# Redesigning a nanobody against a VapC family toxin, one trial at a time

The target is a type II toxin-antitoxin system VapC family toxin from Planctomycetia; the sequence may be one domain of it.

Target sequence: MPRNRRFGLDTSVVLRLLTGEPEPQAERAAQFLVEALDSGDWLIVSDLVICEAYFALHTHYEVPKREAIDILAQMLTEGPVQAVDGSPVLNVLKASAKGSQKPGFVDRLIQAQYEALKAETVSFEKASRRLPRTQVL

Starting nanobody, with both chains numbered sequentially from their first residue: QVQLVESGGGLVQSGDSLRLSCTASGRIFRPRVMGWYRQAPGKRRELVADISSSGSTDYADSVKGRFTISRDNTKDTVYLQMNSLKPEDTAVYYCNALLYHLLRDYWGKGTQVTVSS

Predicted structure:
Amino acid sequence: MPRNRRFGLDTSVVLRLLTGEPEPQAERAAQFLVEALDSGDWLIVSDLVICEAYFALHTHYEVPKREAIDILAQMLTEGPVQAVDGSPVLNVLKASAKGSQKPGFVDRLIQAQYEALKAETVSFEKASRRLPRTQVL
Amino acid sequence: QVQLVESGGGLVQSGDSLRLSCTASGRIFRPRVMGWYRQAPGKRRELVADISSSGSTDYADSVKGRFTISRDNTKDTVYLQMNSLKPEDTAVYYCNALLYHLLRDYWGKGTQVTVSS
């Protein structure tokens, strides 16, 4: 019988895996990932978890923004954890790694999500005028 | 991205000792496992020793009692003390790290160890 369950990881699990600290929790999280893969289960993170992890890496762990973006992109491309199907988050991470941090990763992601809905983004952020289908007030 | 930098290789005579070191660069990541593999010409890469972040070790049978692995988590550095070296230990030695979130190995570029008779 297939055991293809879907597991969403919250920010606490993601941060233990990214930092390795505290070590016992990081090890328990890694063992969970191994068991899920062995069972053929899916490991998923939401855009909210990616955004929370991004801010935690930058503000709490003092990781530069570009490096935090690279870390999260690497997790989603090279590891067993996947973005939610249809999410633009990986493409936005990759684009944000290449360029200016204005507009920043989260602003870019907001615009990408509204664009997928065929909505124009409305913003007070001057830098967001660089984004497609964006009106700056 | 994690970068692994090895040092300490060289040419020595049978019975000599060498100490290899490898440092994981750059980030606040603490590797889950660090270790050493080696590859002689025409052979597959094989495990020599590894060590977890909690200090648990594993050794290839061919090196038990002669090699000792150790780890400094504050510097994300792994060491391999190689005693009583034999010509059969001649190989490129590669540092390896396994990260918690990727479940895949990262590899250094390797350092040559050559043991002459």
């Amino acid at each position: 019988m297939p055991r293809n369950r879907r597991f969403g990881l919250d920010t606490s699990v993601v941060l233990r895996l990214l930092t390795g600290e505290p070590e016992p929790q990081a090890e328990r999280a890694a063992q969970f990932l191994v068991e899920a893969l062995d069972s053929g289960d899916w490991l998923i993170v939401s855009d909210l978890v990616i955004c929370e992890a991004y801010f935690a890496l930058h503000t709490h762990y003092e990781v530069p923004k570009r490096e935090a973006i690279d870390i999260l992109a690497q997790m989603l491309t090279e590891g067993p954890v996947q973005a939610v199907d249809g999410s633009p988050v990986l493409n936005v991470l990759k684009a944000s790694a290449k360029g200016s941090q204005k507009p920043g990763f989260v602003d870019r992601l907001i615009q990408a999500q509204y664009e997928a809905l065929k909505a124009e983004t409305v913003s007070f952020e001057k830098a967001s005028r660089r984004l497609p289908r964006t009106q700056v007030l | 991205q994690v970068q692994l930098v090895e040092s300490g290789g060289g040419l020595v005579q049978s019975g000599d000792s060498l100490r290899l070191s490898c440092t994981a660069s750059g980030r606040i990541f603490r590797p889950r496992v660090m270790g050493w593999y080696r590859q002689a010409p025409g052979k597959r890469r094989e495990l020599v020793a590894d060590i977890s972040s909690s200090g648990s070790t594993d050794y290839a049978d061919s090196v038990k009692g002669r090699f000792t692995i150790s780890r400094d988590n504050t510097k994300d550095t792994v060491y391999l003390q190689m005693n009583s070296l034999k010509p059969e230990d001649t190989a490129v030695y590669y540092c390896n790290a396994l990260l918690y979130h990727l479940l895949r190995d990262y590899w250094g570029k390797g350092t040559q160890v050559t043991v002459s008779s």

Every structure, contact and effect on binding described here is a plausible estimate computed by a structure prediction model, and none of it has been measured.

## 1. P31F and S52T

The first trial changes two binder loop residues, P31F in CDR1 and S52T in CDR2. Neither P31 nor S52 has a steady contact with the target.

The double mutant ranks higher than the starting design and becomes the running best. F31 and T52 don't touch the target steadily either, so the differences lie in their neighbors. The binder's F29 leaves the target's I71 for Y61 and V63, and the side chain of H101 gains a hydrogen bond to the backbone of the target's L17. R30 gives up a backbone hydrogen bond with T19, and L103 moves off L33. The contacts don't explain the gain directly; replacing a rigid proline may let CDR1 settle differently.

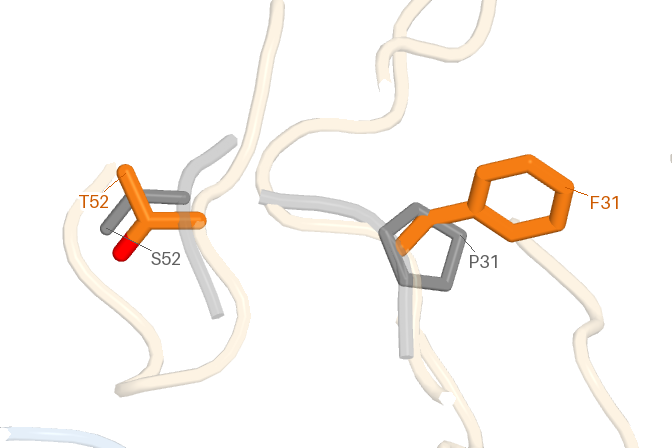
Close-up of P31F and S52T, with the old side chains in gray and the new ones in orange; no target residue (blue) is close enough to be drawn. The close-ups each come from a single predicted structure, whose polar contacts are dashed; a bond that most other predictions lack is treated as absent in the text.

## 2. F29M, H101M and R104M

Three binder residues become methionine: F29M in CDR1, and H101M and R104M in CDR3. F29 packs against the target's L18, T19, L57, Y61 and V63. H101 packs on L17, L18 and M75 and holds its hydrogen bond to the backbone of L17. R104 forms a salt bridge with E78.

Predicted binding is improved again, and this triple mutant is the new running best. M29 has no steady contact, so that aromatic packing is gone. M101, however, covers V14, L17, L18, M75 and P80 and shares a backbone-to-backbone hydrogen bond with L17, while M104 lies on L18, Q74, M75 and G79. Nearby, the binder's R27 trades its salt bridge with E67 for one with E62, and Y100 gains a hydrogen bond to E23. The likely reason is that long, nonpolar side chains suit this largely nonpolar surface, though the trial can't divide the credit among the three.

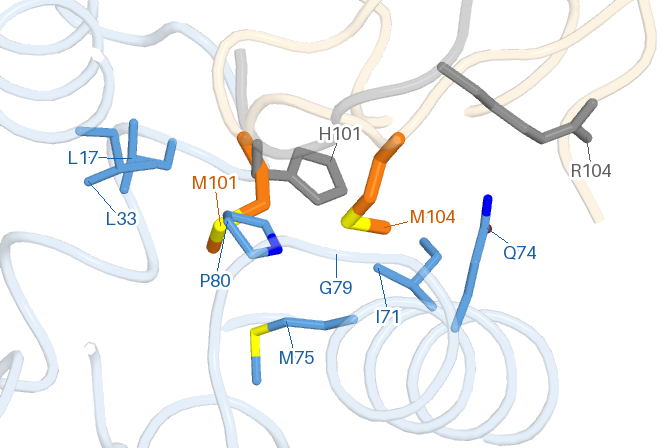
Close-up of H101M and R104M, with the target's L17, L33, I71, Q74, M75, G79 and P80.

## 3. I28N and M101A

This trial pairs I28N in CDR1 with M101A in CDR3. I28 makes only light contact with the target's L18, T19, L57, V63 and I71, whereas M101 is the broad nonpolar contact described in trial 2.

The variant scores far below the running best, which stays as it was. The model no longer settles on a reliable placement for the binder, so there are no new contacts to compare. Both mutations take nonpolar surface away from the interface, which may be the cause, but their effects can't be separated.

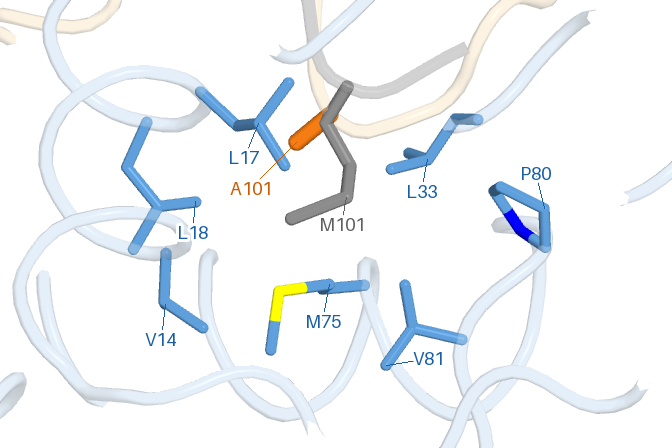
Close-up of M101A, with the target's V14, L17, L18, L33, M75, P80 and V81.

## 4. R32Y and M104K

Here R32Y in CDR1 joins M104K in CDR3. R32 forms a salt bridge with the target's E27 and packs on A30; M104 packs on L18, Q74, M75 and G79.

The pair ranks lower than the running best and is not carried forward. The binder shifts on the target. K104 does find a salt bridge with E78, but Y32 only grazes Q74, R27 loses its salt bridge with E62, and R30 no longer packs on G20 and E21. F31 reaches V63, and the side chain of S53 bonds to the backbone of T19, without making up the difference. One plausible factor is that tyrosine has no positive charge to pair with E27.

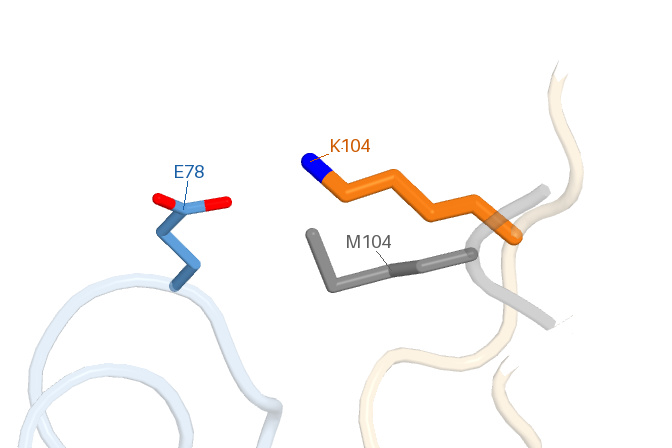
Close-up of M104K, with the old binder laid onto the new pose and the target's E78 drawn.

## 5. I28N, S54G and L99H

Three binder loops change together: I28N in CDR1, S54G in CDR2 and L99H in CDR3. All three old residues are marginal, I28 brushing its nonpolar neighbors, S54 touching E23 lightly, and L99 doing the same with L17 and L18.

Predicted binding is greatly reduced, and the running best is kept. In a shifted pose, N28 has no steady contact, G54 still grazes E23, and H99 lightly meets Q74. M29 now packs on L18, Q74 and M75, but the R27 salt bridge with E62 and the Y100 hydrogen bond to E23 are both lost. Putting polar side chains in place of I28 and L99 may disfavor the original fit.

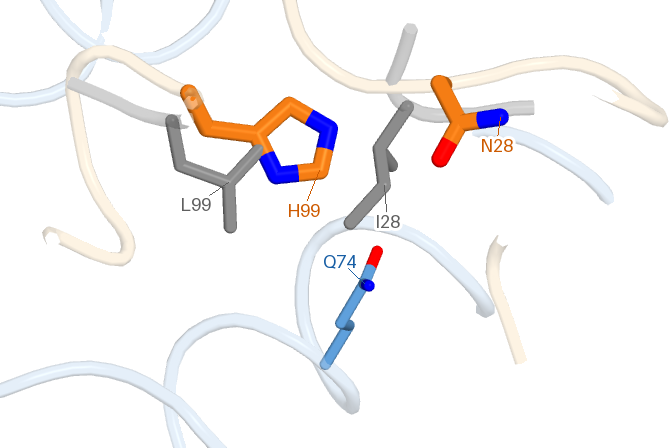
Close-up of I28N and L99H, with the old binder laid onto the new pose and the target's Q74 drawn.

## 6. S54G and M101A

S54G in CDR2 is combined with M101A in CDR3. S54 has its slight contact with the target's E23, and M101 its wide packing around L17 and M75.

This variant falls far below the running best, which remains in place. Again the model offers no dependable pose, so the loss can't be traced to particular contacts. Alanine is much smaller than methionine and would be expected to leave part of the nonpolar surface uncovered, though S54G may contribute too.

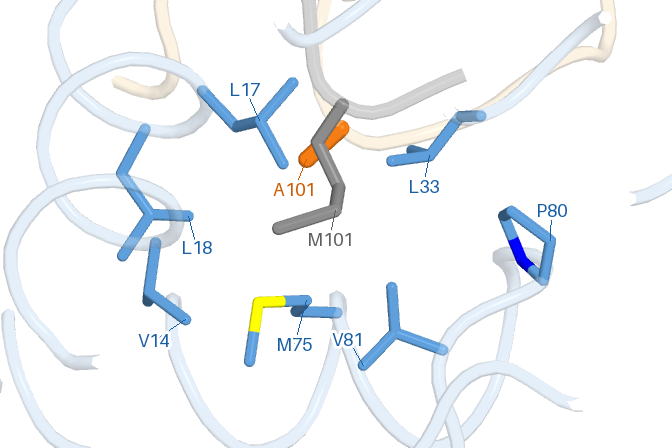
Close-up of M101A, with the target's V14, L17, L18, L33, M75, P80 and V81.

## 7. I28N and L99H

I28N and L99H now appear without a third mutation. Both old residues touch the target only lightly, I28 around L18, L57 and I71, and L99 at L17 and L18.

The result ranks much lower than the running best, so neither mutation is kept. N28 gains a hydrogen bond to E67, but through its backbone rather than its new side chain, and H99 has no steady contact. M29 packs on L18, while R27 loses E62 and L103 comes away from G79 and P80. As a pair, the mutations probably cost the interface because they swap nonpolar side chains for polar ones.

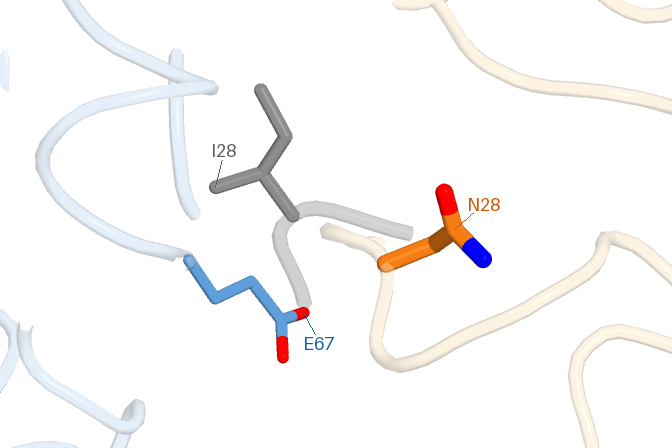
Close-up of I28N, with the old binder laid onto the new pose and the target's E67 drawn.

## 8. S54G, L99H and M101A

This trial brings together S54G, L99H and M101A. In the running best, S54 and L99 are peripheral, and M101 holds the target's V14, L17, L18, M75 and P80.

Predicted binding is far weaker, and the running best is unchanged. H99 does pack on L18, and G54 keeps its faint touch on E23, but A101 retains only L17 and loses the backbone hydrogen bond there. R27 also loses its salt bridge with E62, and Y100 its hydrogen bond to E23. The short alanine side chain probably accounts for the reduced coverage at 101, though not necessarily for the whole drop.

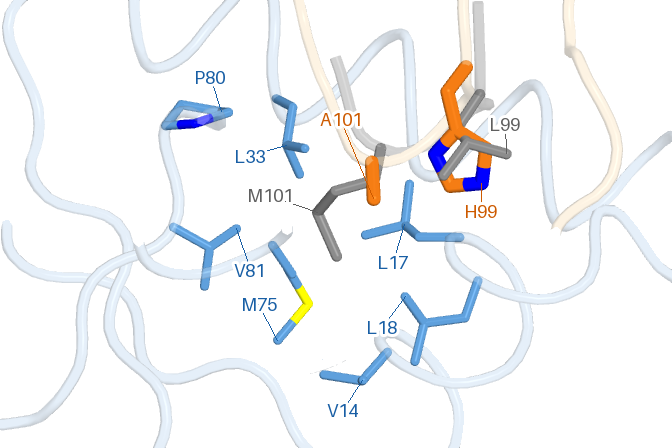
Close-up of M101A and L99H, with the target's V14, L17, L18, L33, M75, P80 and V81.

## 9. I28N, S56R and M104K

I28N is tried with S56R in CDR2 and M104K in CDR3. I28 has light nonpolar contacts, S56 has no steady contact, and M104 packs on the target's L18, Q74, M75 and G79.

The triple mutant scores far below the running best and is dropped. K104 forms a salt bridge with E78, as it does in trial 4, while N28 only brushes I71 and R56 finds no partner. L103 gains L33 and V34, but R27 loses E62, R30 loses its packing on E21, and M101 comes off P80. The new charge pair apparently doesn't repay what the rest of the interface gives up.

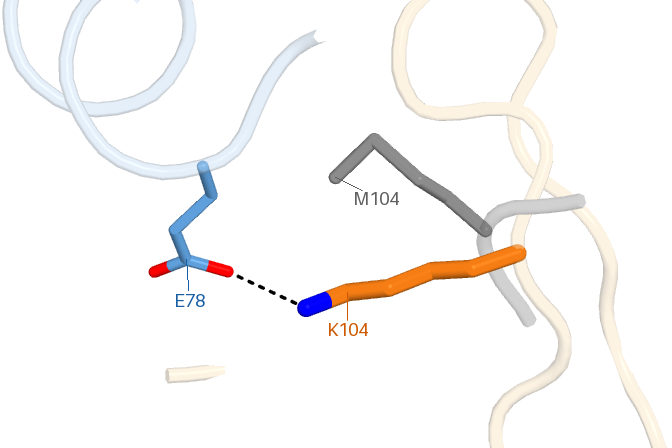
Close-up of M104K, with the old binder laid onto the new pose and the target's E78 drawn.

## 10. I28N, L99H and M101A

I28N, L99H and M101A are combined. The first two replace residues with light nonpolar contacts; the third replaces the methionine that spans V14, L17, L18, M75 and P80 on the target.

The variant ranks far lower, leaving the running best in place. The new polar side chains do find partners: N28 bonds to the backbone of Y61, and H99 to the backbone of L18. A101, however, packs only on L17, Y100 leaves A30, and R27 loses E62. These hydrogen bonds seem unable to offset the lost nonpolar packing and salt bridge.

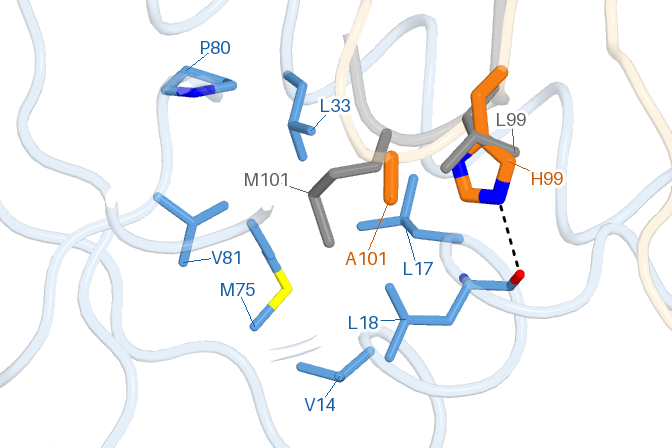
Close-up of M101A and L99H, with the target's V14, L17, L18, L33, M75, P80 and V81.

## 11. I28Q, L103N and M104Y

I28Q in CDR1 accompanies L103N and M104Y in CDR3. I28 touches the target lightly, L103 packs on G79 and P80, and M104 lies across L18, Q74, M75 and G79.

Predicted binding is sharply reduced, and the running best stands. No trustworthy pose emerges, so the contacts can't show which mutation matters most. Asparagine is a polar replacement for a leucine that rests on a proline, which is one reasonable suspect among the three.

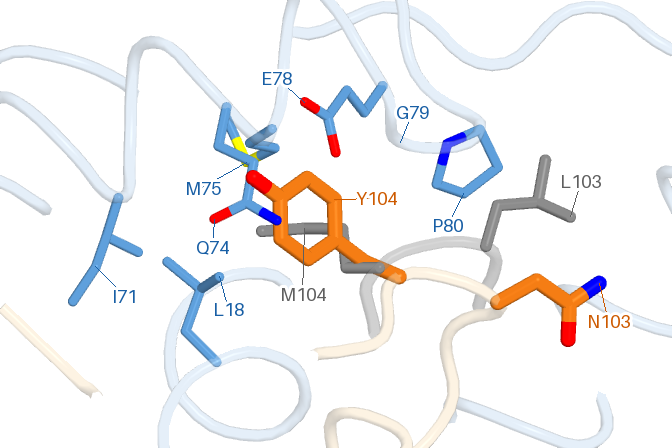
Close-up of M104Y and L103N, with the variant laid onto the earlier design's pose and the target's L18, I71, Q74, M75, E78, G79 and P80 drawn.

## 12. Y100F, M101L and M104Q

Three neighboring CDR3 positions change: Y100F, M101L and M104Q. Y100 packs on the target's L17, G20, A26, E27 and A30 and hydrogen-bonds to E23. M101 and M104 supply the nonpolar contacts around L18 and M75.

This combination lands far below the running best, which is retained. F100 keeps most of the packing but loses A30 and the bond to E23, as expected for a side chain without a hydroxyl group. L101 holds only L17 and M75, and Q104 has no steady contact. R27 also loses its salt bridge with E62. With losses at all three positions, no single mutation can be blamed.

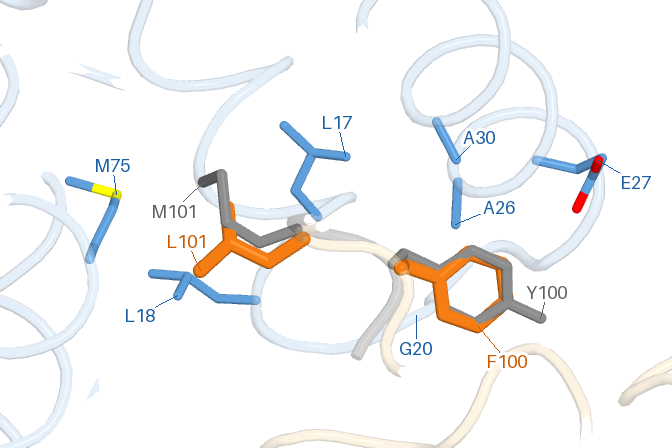
Close-up of Y100F and M101L, with the target's L17, L18, G20, A26, E27, A30 and M75.

## 13. I28N and S54G

I28N and S54G are paired. I28 has its light nonpolar contacts on the target, and S54 its light touch on E23.

The pair ranks far below the running best and goes no further. The pose shifts, with N28 now packing on E67 and G54 still near E23. R30 gains a backbone hydrogen bond with L18 but no longer packs on E21; R32 comes off A30, and R27 loses E62. Placing a polar side chain at 28 may favor this different arrangement, although S54G could also play a part.

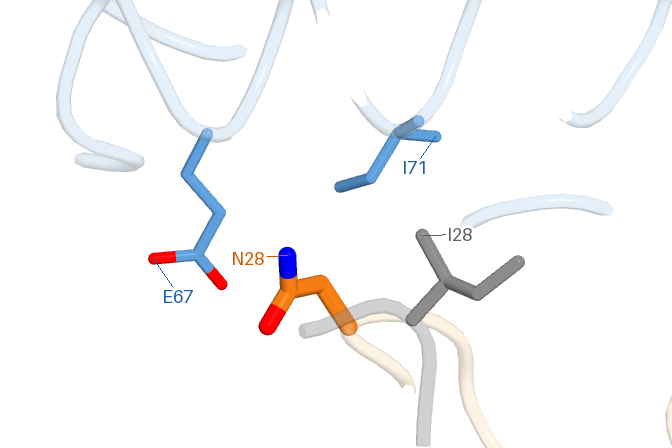
Close-up of I28N, with the old binder laid onto the new pose and the target's E67 and I71 drawn.

## 14. S54G and D58N

Both mutations lie in CDR2: S54G and D58N. S54 barely reaches the target's E23, and D58 has no steady contact.

Even so, the variant scores far below the running best, which stays as it was. G54 and N58 behave toward the target much as their predecessors did. The losses are elsewhere: the R27 salt bridge with E62, the Y100 hydrogen bond to E23, and the backbone bond between M101 and L17. The direct contacts don't explain this; glycine's extra flexibility in the loop is one possibility.

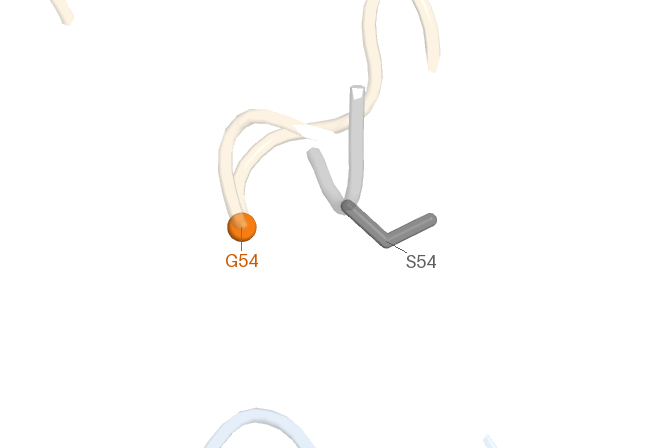
Close-up of S54G, with no target residue close enough to be drawn.

## 15. Y100H and L102Y

Two CDR3 residues change, Y100H and L102Y. Y100 packs on the target's L17, G20, A26, E27 and A30 and hydrogen-bonds to E23; L102 packs on L33 and V34.

Predicted binding is much reduced, and the running best is unchanged. The model gives no reliable pose, so the new contacts are unknown. Histidine is smaller than tyrosine and may fill the space at 100 less well, but the effect of L102Y can't be separated from it.

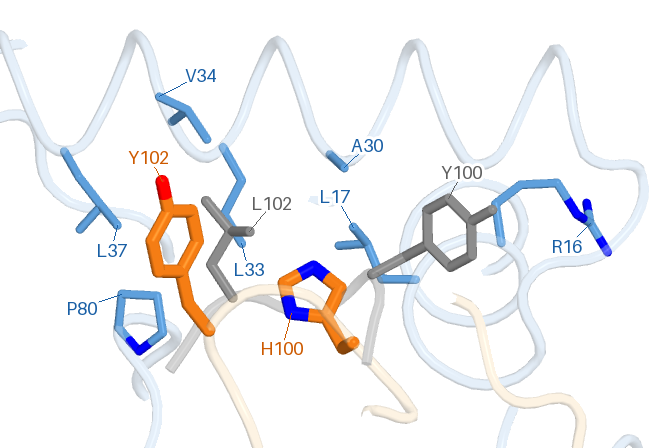
Close-up of Y100H and L102Y, with the target's R16, L17, A30, L33, V34, L37 and P80.

## The best design

The overall best is the design from trial 2, which carries P31F, S52T, F29M, H101M and R104M. It ranks far above the starting nanobody.

Best design sequence: QVQLVESGGGLVQSGDSLRLSCTASGRIMRFRVMGWYRQAPGKRRELVADITSSGSTDYADSVKGRFTISRDNTKDTVYLQMNSLKPEDTAVYYCNALLYMLLMDYWGKGTQVTVSS

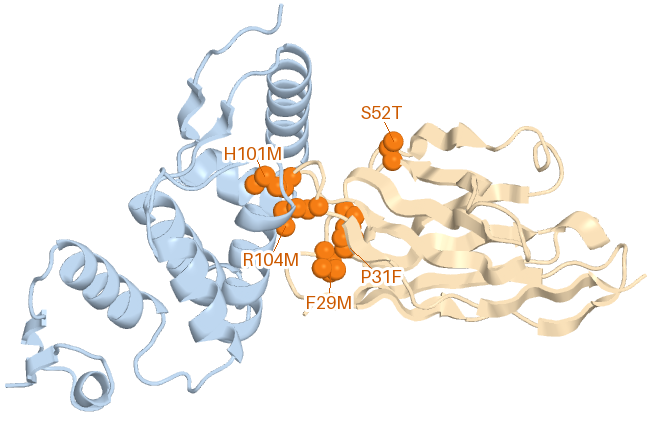
The whole final complex, with the target in pale blue, the binder in pale orange, and the side chains that differ from the start shown as orange spheres.

## What this target wants from a binder

The predictions favor a nonpolar CDR3 set against the target's L17, L18, M75 and P80. Position 101 is central: methionine covers this patch broadly, whereas every variant with alanine or leucine there ranks far lower. Methionine at 104 is also favored. Lysine can reach E78 from that position, yet both variants carrying it lose ground, as do those with tyrosine or glutamine. Leucines at 102 and 103 pack on L33, V34, G79 and P80, and the polar or bulkier replacements tried there fare badly. Tyrosine at 100 offers both an aromatic ring for packing and a hydrogen bond to E23.

Around this patch, the target's acidic residues call for positive charge. R27 pairs with E62, R30 with E21 and R32 with E27. The R27 salt bridge is missing from every lower-ranked variant with a usable pose, which makes it a useful warning sign, though not a proven cause.

The predictions also advise against asparagine or glutamine at 28, histidine at 99 and glycine at 54, even though the original residues touch the target only lightly. All of these mutations were tried in combination, so their separate effects remain uncertain. The same caution applies to the gains: P31F and S52T came together and make no steady contact, and F29M, H101M and R104M were never tested apart.